Engineer: The target is the fructose-specific IIA component of a PTS system from Alkalibacter saccharofermentans DSM 14828, or possibly one domain of it: MEKTYSEELINDELIFTAQDFKTKDEIIEFMSQRMHMLGRLNDYQTYIQSVHDREKCFPTCIGFGIAIPHGKSEGVKTPTVAFMNLKQEIMWNEEEEVNLIFLLAVPVEASSNYHLKVLAELSKKLIEEDFRERLKNLGDKKEICNMLTFHIN

The starting design is a 69-residue minibinder: QKKKEKEEILKLIEELLEKFKEEFGDEYADLIKEFEKLVEKAKKGEFSAEEAKMIYRLMKNMYLFLKEQ

A model of the two together, with the target as the first chain:
């Protein structure tokens, strides 16, 4: 039976605009620390290690300046999505620059169907250029939250 | 060059879709139907090479997420 969660996947406290980070690791650490401060993680180190391990398996940059780092981990209390846009692109790997980051935290007991459905819906919008350009240029956390909540929450 | 690149990406997408169907077809039939729609659009030339590459990377990320269960 699929476990349900009362907390929203994303809210405006999980949205970080116009950030000036320079490396992938700084971004993942910052967003994970915010998740932890908001009570979304049981074990910060276990979670962030799962994100790093997953990234090594197949890089999560998907083109058009977007990366979707994620970890399914015992360190996750509630399913969470965080979003960040950057002032300037950074190198995510040797080939891809990124300025839009979606960090996902998935509990090990969560139904994969729920999180895949959310990812699929988000993915369909990310294919649309207008959607990507709005996310890139918006500085208003509330507006970004509204855009994402329709497809995630 | 871009035509050859797009054809290589389409081959990868089709191979990945078949792995999805084989390993997860019963449980994730709705997701697979959505992927099938995207693959058909790509075969009709509705996506650029860069968009097709993004679709492949999205599908690959979801596939790996499921394999790690």
């Amino acid at each position: 039976m699929e476990k349900t969660y009362s907390e929203e996947l994303i809210n405006d406290e999980l949205i970080f605009t116009a950030q000036d980070f320079k490396t992938k690791d700084e971004i993942i650490e910052f967003m994970s620390q915010r998740m932890h401060m908001l009570g979304r993680l049981n074990d910060y180190q276990t979670y962030i290690q799962s994100v790093h391990d997953r990234e090594k398996c197949f890089p999560t940059c998907i083109g058009f300046g977007i990366a979707i780092p994620h970890g399914k981990s015992e360190g996750v209390k509630t399913p969470t999505v965080a979003f960040m846009n950057l002032k300037q692109e950074i190198m995510w790997n040797e080939e891809e620059e990124v300025n839009l980051i979606f960090l996902l935290a998935v509990p090990v007991e969560a139904s994969s169907n729920y999180h895949l459905k959310v990812l699929a819906e988000l993915s369909k919008k990310l294919i649309e250029e207008d959607f990507r350009e709005r996310l890139k240029n918006l500085g208003d956390k509330k507006e970004i939250c509204n855009m994402l909540t329709f497809h995630i929450n | 060059q871009k035509k050859k690149e797009k054809e290589e990406i389409l081959k990868l997408i089709e191979e990945l879709l078949e792995k999805f169907k084989e390993e997860f077809g019963d449980e994730y039939a709705d997701l697979i139907k959505e992927f099938e729609k995207l693959v058909e659009k790509a075969k009709k030339g509705e996506f650029s090479a860069e968009e097709a590459k993004m679709i492949y990377r999205l599908m690959k990320n979801m596939y790996l997420f499921l394999k790690e269960q």

Where does it sit?

Analyst: Its two helices cover a site that includes the target's loop residues Phe58, Ile62 and Phe64, a helical stretch from His115 to Ile127, and Arg54 and His70. Every structure and outcome here is computed, not measured. Mutations are in the binder, and the partners they touch belong to the target. Each variant is compared with the template, the best design so far.

Engineer: Take glutamine in place of Arg57 and Leu66, phenylalanine in place of Asn61, and histidine in place of Phe65. Arg57 pairs with target Glu96, Leu66 touches Leu116, Asn61 hydrogen-bonds to Arg54, and Phe65 lies against Lys72 and Leu116.

Analyst: The variant ranks lower. His65 hydrogen-bonds to target Arg54 and His70, but the Glu96 salt bridge and Asn61's bond disappear, perhaps outweighing that gain.

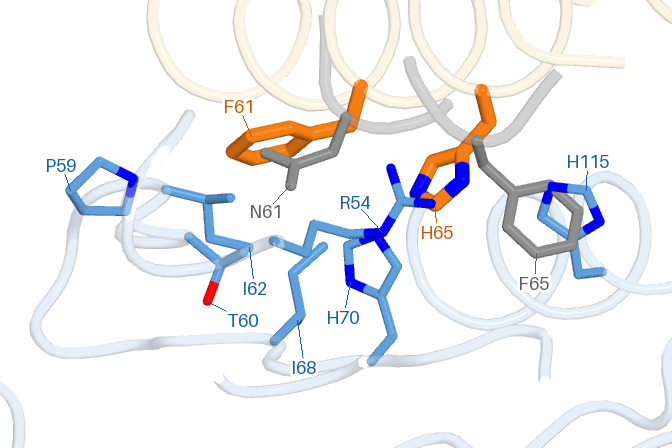
Phenylalanine in place of Asn61 and histidine in place of Phe65 near target Arg54 and His70, with old side chains gray, new ones orange and target residues blue. The close-ups each come from a single predicted structure, whose polar contacts are dashed; the text goes by what most predictions agree on, which may be fewer bonds.

Engineer: What about glutamine in place of Glu34 and Leu66, phenylalanine in place of Leu58, and isoleucine in place of Leu64? Glu34 pairs with target Lys124, Leu66 meets Leu116, Leu58 meets Ile62 and Ser123, and Leu64 meets Arg54 and Phe58.

Analyst: Together they are predicted to be harmless. The binder's new ring also reaches target Ile68, Leu122 and Leu126, possibly offsetting the lost salt bridge.

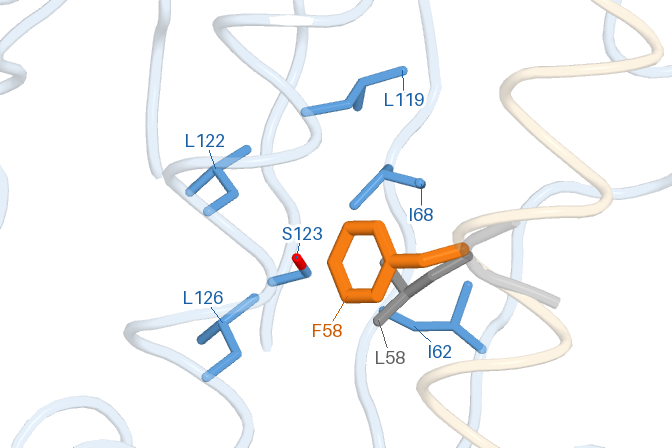
Phenylalanine in place of Leu58, near target Ile62, Leu122 and Leu126.

Engineer: And glutamine in place of Glu34, Glu51, Arg57 and Met62? Glu34 and Arg57 make salt bridges, Glu51 touches target Phe64, and Met62 covers Leu116 and Leu119.

Analyst: That is predicted to weaken binding. Gln51 gains a hydrogen bond to target Ile127's backbone, but both bridges go, and polar Gln62 probably suits the leucines poorly.

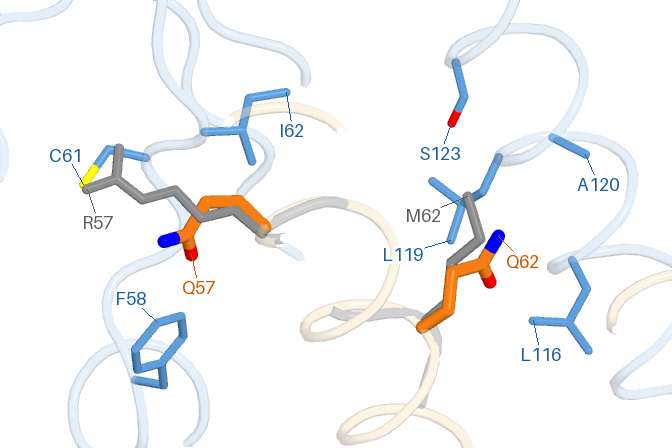
Glutamine in place of Arg57 and Met62, near target Ile62, Leu116 and Leu119.

Engineer: Suppose we put lysine in place of Glu34, glutamine in place of Arg57, valine in place of Leu58, and phenylalanine in place of Leu66. Their partners include target Lys124, Glu96, Ile62 and Leu116, respectively.

Analyst: This ranks far lower. Lys34 pairs with target Glu121 instead, and the Glu96 bridge is lost. Val58 keeps leucine's partners but may fill the space less well; the contacts don't explain so large a drop.

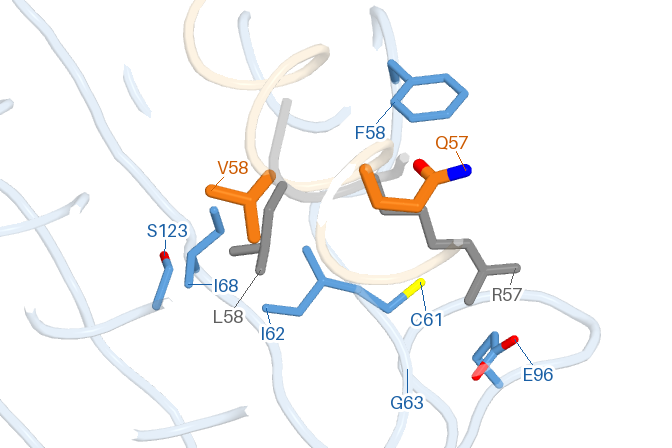
Glutamine in place of Arg57 and valine in place of Leu58, near target Ile62, Glu96 and Ser123.

Engineer: How about alanine in place of Glu50, which touches target Phe64, and methionine in place of Arg57, which touches Ile62 and pairs with Glu96?

Analyst: Predicted binding is essentially unchanged. Met57 lies against target Phe58 and Ile62, suggesting that a long nonpolar chain can compensate for the salt bridge.

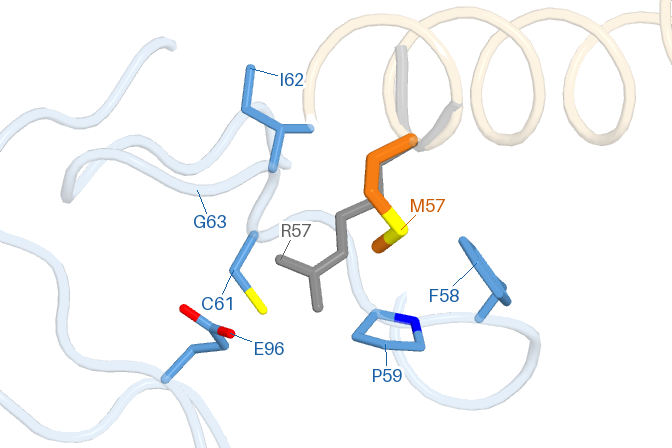
Methionine in place of Arg57, near target Phe58, Ile62 and Glu96.

Engineer: Consider arginine in place of Glu50, beside target Phe64, and serine in place of Met54, which spans Ile62, Phe64, Leu126 and Ile127.

Analyst: The pair is predicted to be harmful. Arg50 still touches target Phe64. Ser54 hydrogen-bonds to Ile62's backbone but loses Leu126 and Ile127, probably leaving that hydrophobic patch underfilled.

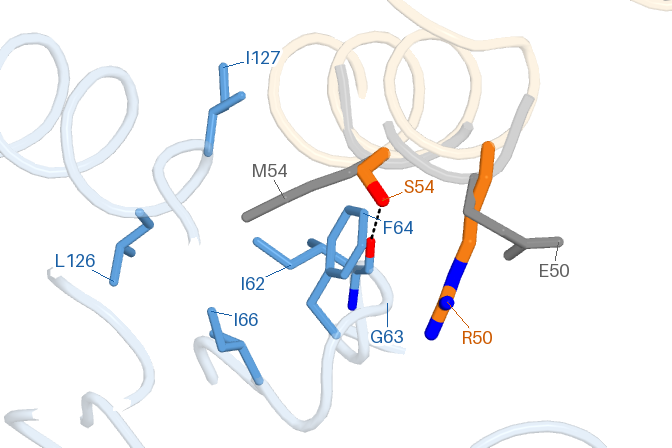
Serine in place of Met54 and arginine in place of Glu50, near target Ile62 and Phe64.

Engineer: Now isoleucine in place of Met54, methionine in place of Ile55, tyrosine in place of Arg57, and alanine in place of Lys60. Met54 fills that patch, Ile55 grazes target Ile127, Arg57 pairs with Glu96, and Lys60 touches Phe58.

Analyst: The variant ranks much lower. It has no reliably predicted placement on the target, so contacts cannot tell us why.

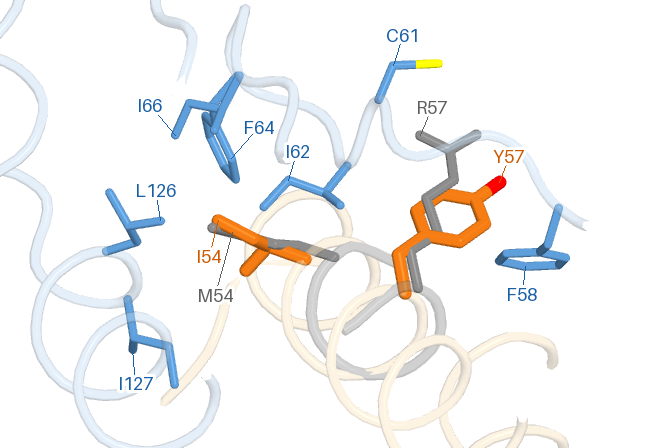
Isoleucine in place of Met54 and tyrosine in place of Arg57, with target Phe58, Ile62 and Phe64.

Engineer: What if isoleucine in place of Met54 comes with tryptophan in place of Lys60, glutamate in place of Leu64, and aspartate in place of Gln69? Lys60 and Leu64 both touch target Phe58, and Gln69 hydrogen-bonds to Ser112.

Analyst: These are predicted to weaken binding sharply. Ile54 misses target Leu126 and Ile127, Glu64 leaves Phe58, and the Ser112 bond goes. Branched isoleucine may lack methionine's reach, though the blame could be shared.

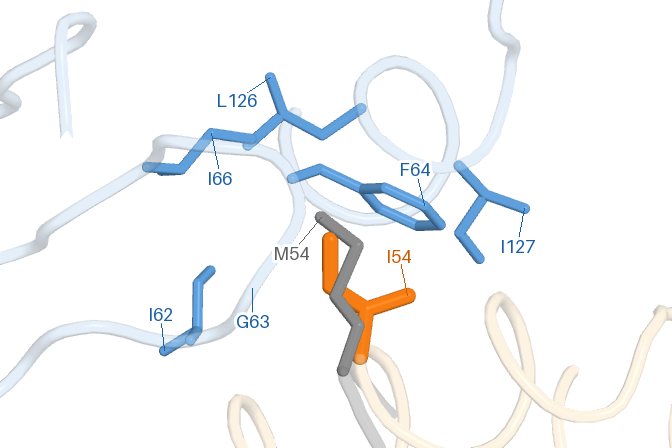
Isoleucine in place of Met54, near target Ile62, Phe64 and Leu126.

Engineer: Take asparagine in place of Leu31, which touches target Leu116, and tyrosine in place of Leu64, which touches Arg54 and Phe58.

Analyst: It ranks about level. Asn31 keeps target Leu116, Tyr64 keeps Phe58, and binder Glu51 gains a salt bridge to Arg132. Neither leucine seems essential.

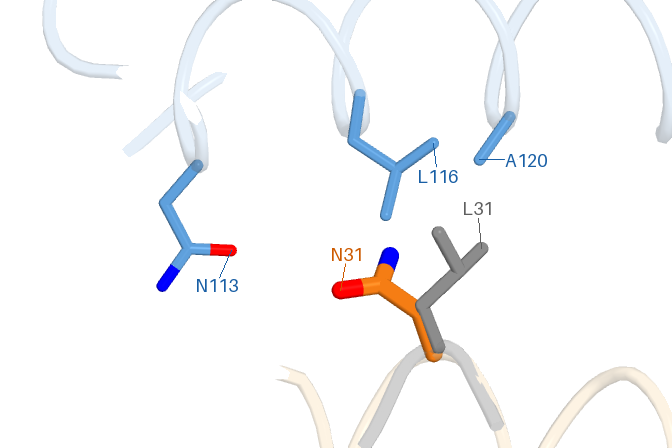
Asparagine in place of Leu31, near target Asn113, Leu116 and Ala120.

Engineer: And isoleucine in place of Leu38, valine in place of Leu58, phenylalanine in place of Asn61, and tyrosine in place of Met62? Their partners include target Ile127, Ser123, Arg54 and Leu119, respectively.

Analyst: Binding is predicted to weaken. Tyr62 adds hydrogen bonds to the target backbone, but Ile38 loses Ile127, Val58 loses Ser123, and Phe61 gives up the Arg54 bond. Those losses plausibly dominate.

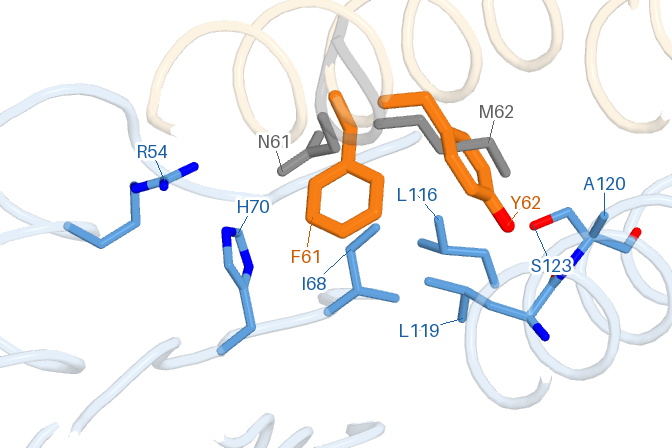
Phenylalanine in place of Asn61 and tyrosine in place of Met62, near target His70, Leu119 and Ala120.

Engineer: What of tryptophan in place of Phe47, which skims target Ile127, and asparagine in place of Leu58, between Ile62 and Ser123?

Analyst: That ranks lower, although Trp47 rests against target Ile127 and Asn58 hydrogen-bonds to Ser123. The bond may not repay burying an amide beside Ile62.

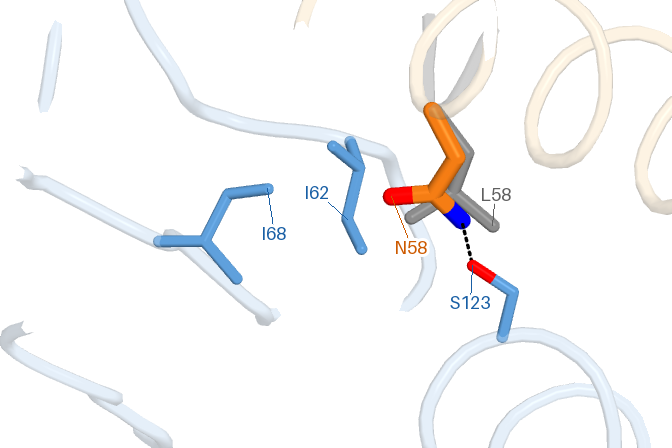
Asparagine in place of Leu58, near target Ile62, Ile68 and Ser123.

Engineer: Consider asparagine in place of Tyr28, which touches target Ser112, Asn113 and Leu116, and aspartate in place of Phe65, which touches Lys72, Val106, Ser112 and Leu116.

Analyst: The pair is predicted to strengthen binding and becomes the template. Asn28 makes only slight contact, while Asp65 forms a salt bridge with target Arg54 and hydrogen-bonds to His70 and His115. A carboxylate likely complements this basic, polar pocket, though neither mutation is tested alone.

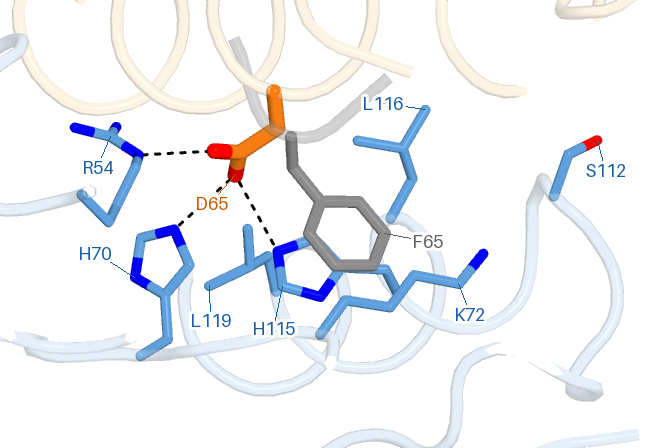
Aspartate in place of Phe65, near target Arg54, His70 and His115.

Engineer: From there, take aspartate in place of Glu50, lysine in place of Met54, threonine in place of Asp65, and asparagine in place of Gln69. Glu50 and Met54 touch target Phe64, Asp65 occupies that pocket, and Gln69 meets Ser112.

Analyst: This ranks far lower, with no dependable binding position. Removing the carboxylate and putting a charge into the hydrophobic patch are both plausible causes.

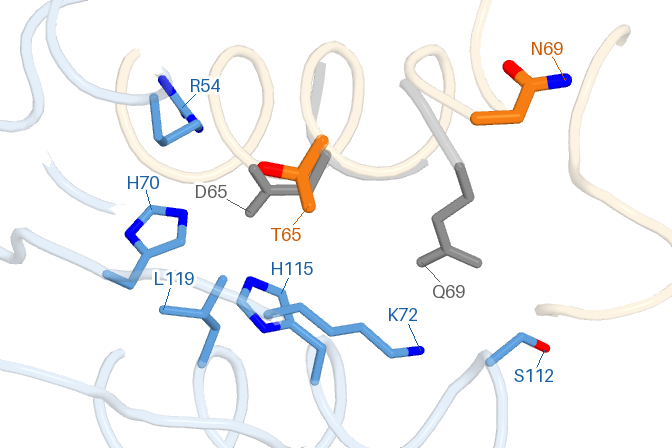
Threonine in place of Asp65 and asparagine in place of Gln69, overlaid on the template's pose near target Arg54, His70 and Ser112.

Engineer: How about isoleucine in place of Glu50, alanine in place of Arg57 and Met62, and threonine in place of Leu58? Their partners include target Phe64, Glu96, Leu119 and Ile62, respectively.

Analyst: The set is predicted to be very harmful. Ala57 loses target Glu96, Thr58 loses Ile62, and Ala62 loses Leu119. The smaller side chains probably hollow out the interface.

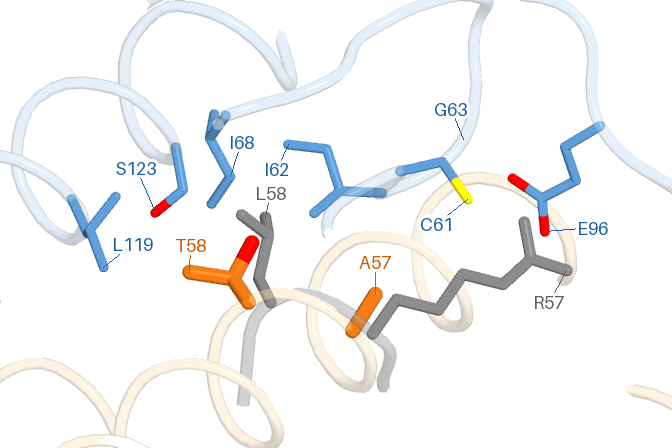
Threonine in place of Leu58 and alanine in place of Arg57, near target Ile62, Glu96 and Ser123.

Engineer: And leucine in place of Met54, now touching target Ile62, Phe64 and Leu126, with isoleucine in place of Met62, over Leu116 and Leu119?

Analyst: The variant ranks lower. The binder's Ile62 keeps both partners, but Leu54 falls short of target Leu126, which may account for it.

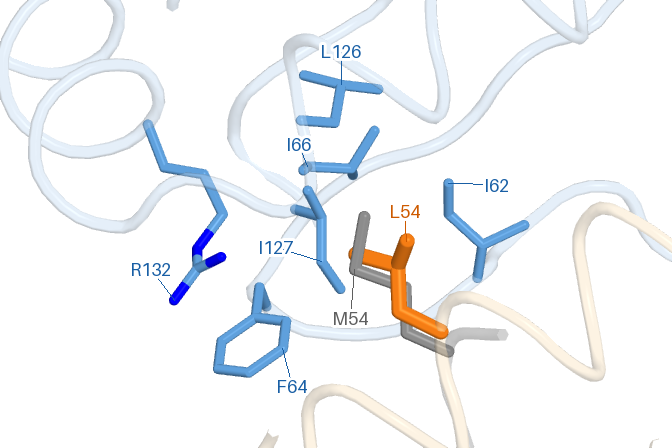
Leucine in place of Met54, near target Ile62, Phe64 and Leu126.

Engineer: Suppose we put valine in place of Leu31 and Leu66, isoleucine in place of Glu34, and glutamate in place of Leu64. Leu31 and Leu66 touch target Leu116, Glu34 now only brushes Lys124, and Leu64 meets Phe58.

Analyst: Together they are predicted to be helpful, and all join the template. Val66 and Glu64 keep their partners. Val31 adds target Lys117 and Ala120, Ile34 settles against Ala120 and Lys124, and binder Phe35 and Met54 gain Ala120 and Ile127, respectively. Closer nonpolar contact along the target helix is the likely benefit.

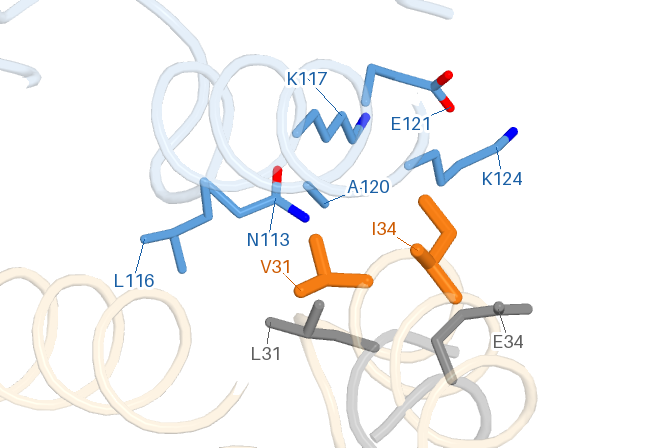
Valine in place of Leu31 and isoleucine in place of Glu34, near target Lys117, Ala120 and Lys124.

Engineer: Now histidine in place of Arg57, phenylalanine in place of Met62, arginine in place of Glu64, and tryptophan in place of Gln69. Their partners include target Glu96, Leu119, Phe58 and Ser112, respectively.

Analyst: These are predicted to weaken binding. The new rings at 62 and 69 add contacts, but the Glu96 bridge and Asp65's bond to target His115 go. Arg64 also approaches target Arg54, probably causing repulsion.

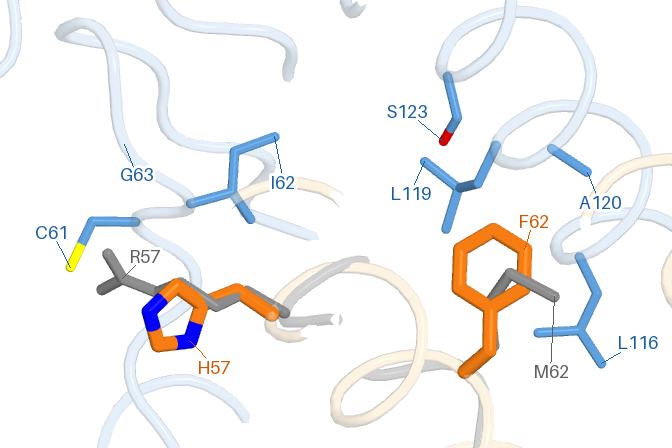
Phenylalanine in place of Met62 and histidine in place of Arg57, near target Ile62, Leu119 and Ala120.

Engineer: What about lysine in place of Glu27, tyrosine in place of Asn28, aspartate in place of Arg57, and threonine in place of Met62? Glu27's backbone and Asn28 hydrogen-bond to target Asn113, Arg57 pairs with Glu96, and Met62 covers Leu116 and Leu119.

Analyst: It ranks much lower. Tyr28 regains its original contacts, but the Asn113 bonds, Glu96 bridge and Asp65's bond to His115 vanish, and Thr62 misses Leu119. The losses likely add up.

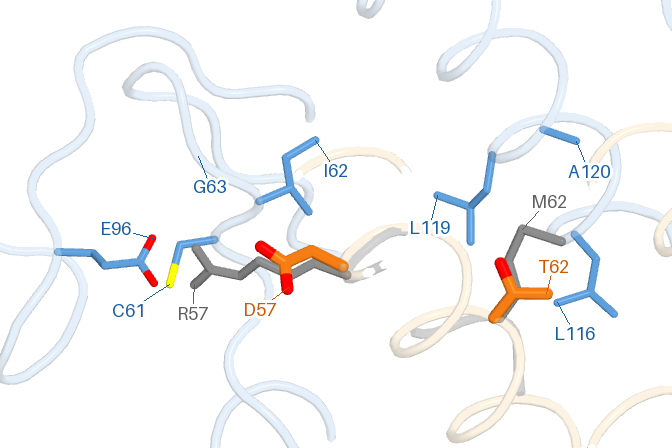
Aspartate in place of Arg57 and threonine in place of Met62, near target Glu96, Leu116 and Leu119.

Engineer: Return to leucine in place of Met54 and isoleucine in place of Met62. On this template, Met54 also reaches target Ile127, while Met62 still covers Leu116 and Leu119.

Analyst: Here the pair is predicted to be harmless, without improving on the template. Leu54 loses target Ile127 but keeps Leu126, and binder Ile62 adds Ala120. The same mutations apparently fit differently once their surroundings change.

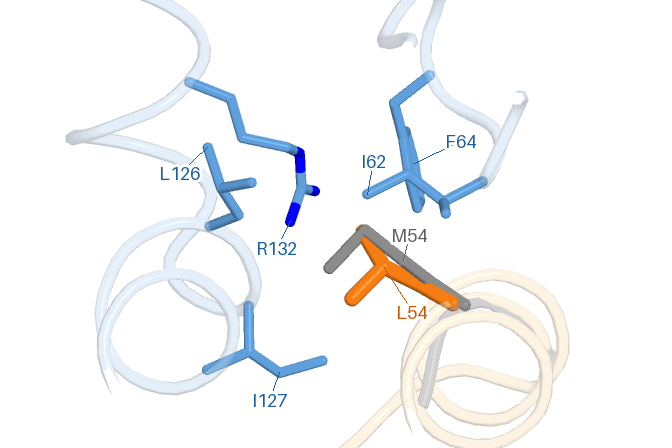
Leucine in place of Met54, near target Phe64, Leu126 and Ile127.

Engineer: Which design ranks highest overall?

Analyst: The one carrying Asn28, Val31, Ile34, Glu64, Asp65 and Val66. It ranks far above the start, with a confidently predicted interface: QKKKEKEEILKLIEELLEKFKEEFGDENADVIKIFEKLVEKAKKGEFSAEEAKMIYRLMKNMYEDVKEQ

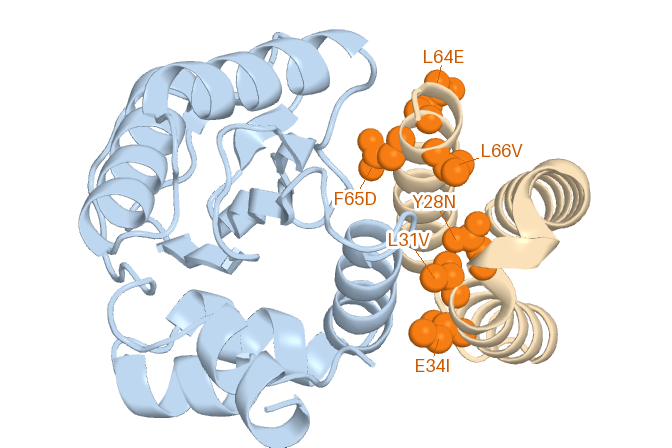
The whole final complex, with the target pale blue, the binder pale orange, and side chains that differ from the start as orange spheres.

Engineer: So what does this target want from a binder?

Analyst: The predictions favor a hydrophobic core beside a polar anchor. Binder position 54 wants a long nonpolar chain reaching target Ile62, Phe64, Leu126 and Ile127. Position 58 suits leucine or phenylalanine, and 62 suits methionine, or sometimes isoleucine, over Leu116 and Leu119. Valine at 31 and isoleucine at 34 fit around target Ala120.

For the anchor, they favor aspartate at 65 facing target Arg54, His70 and His115, with binder Asn61 also bonding to Arg54. Position 57 accepts arginine or methionine.

They argue against small or polar residues at 54, 58 and 62, and probably against positive charge near target Arg54. Since the mutations come in groups, each single-position preference remains an inference.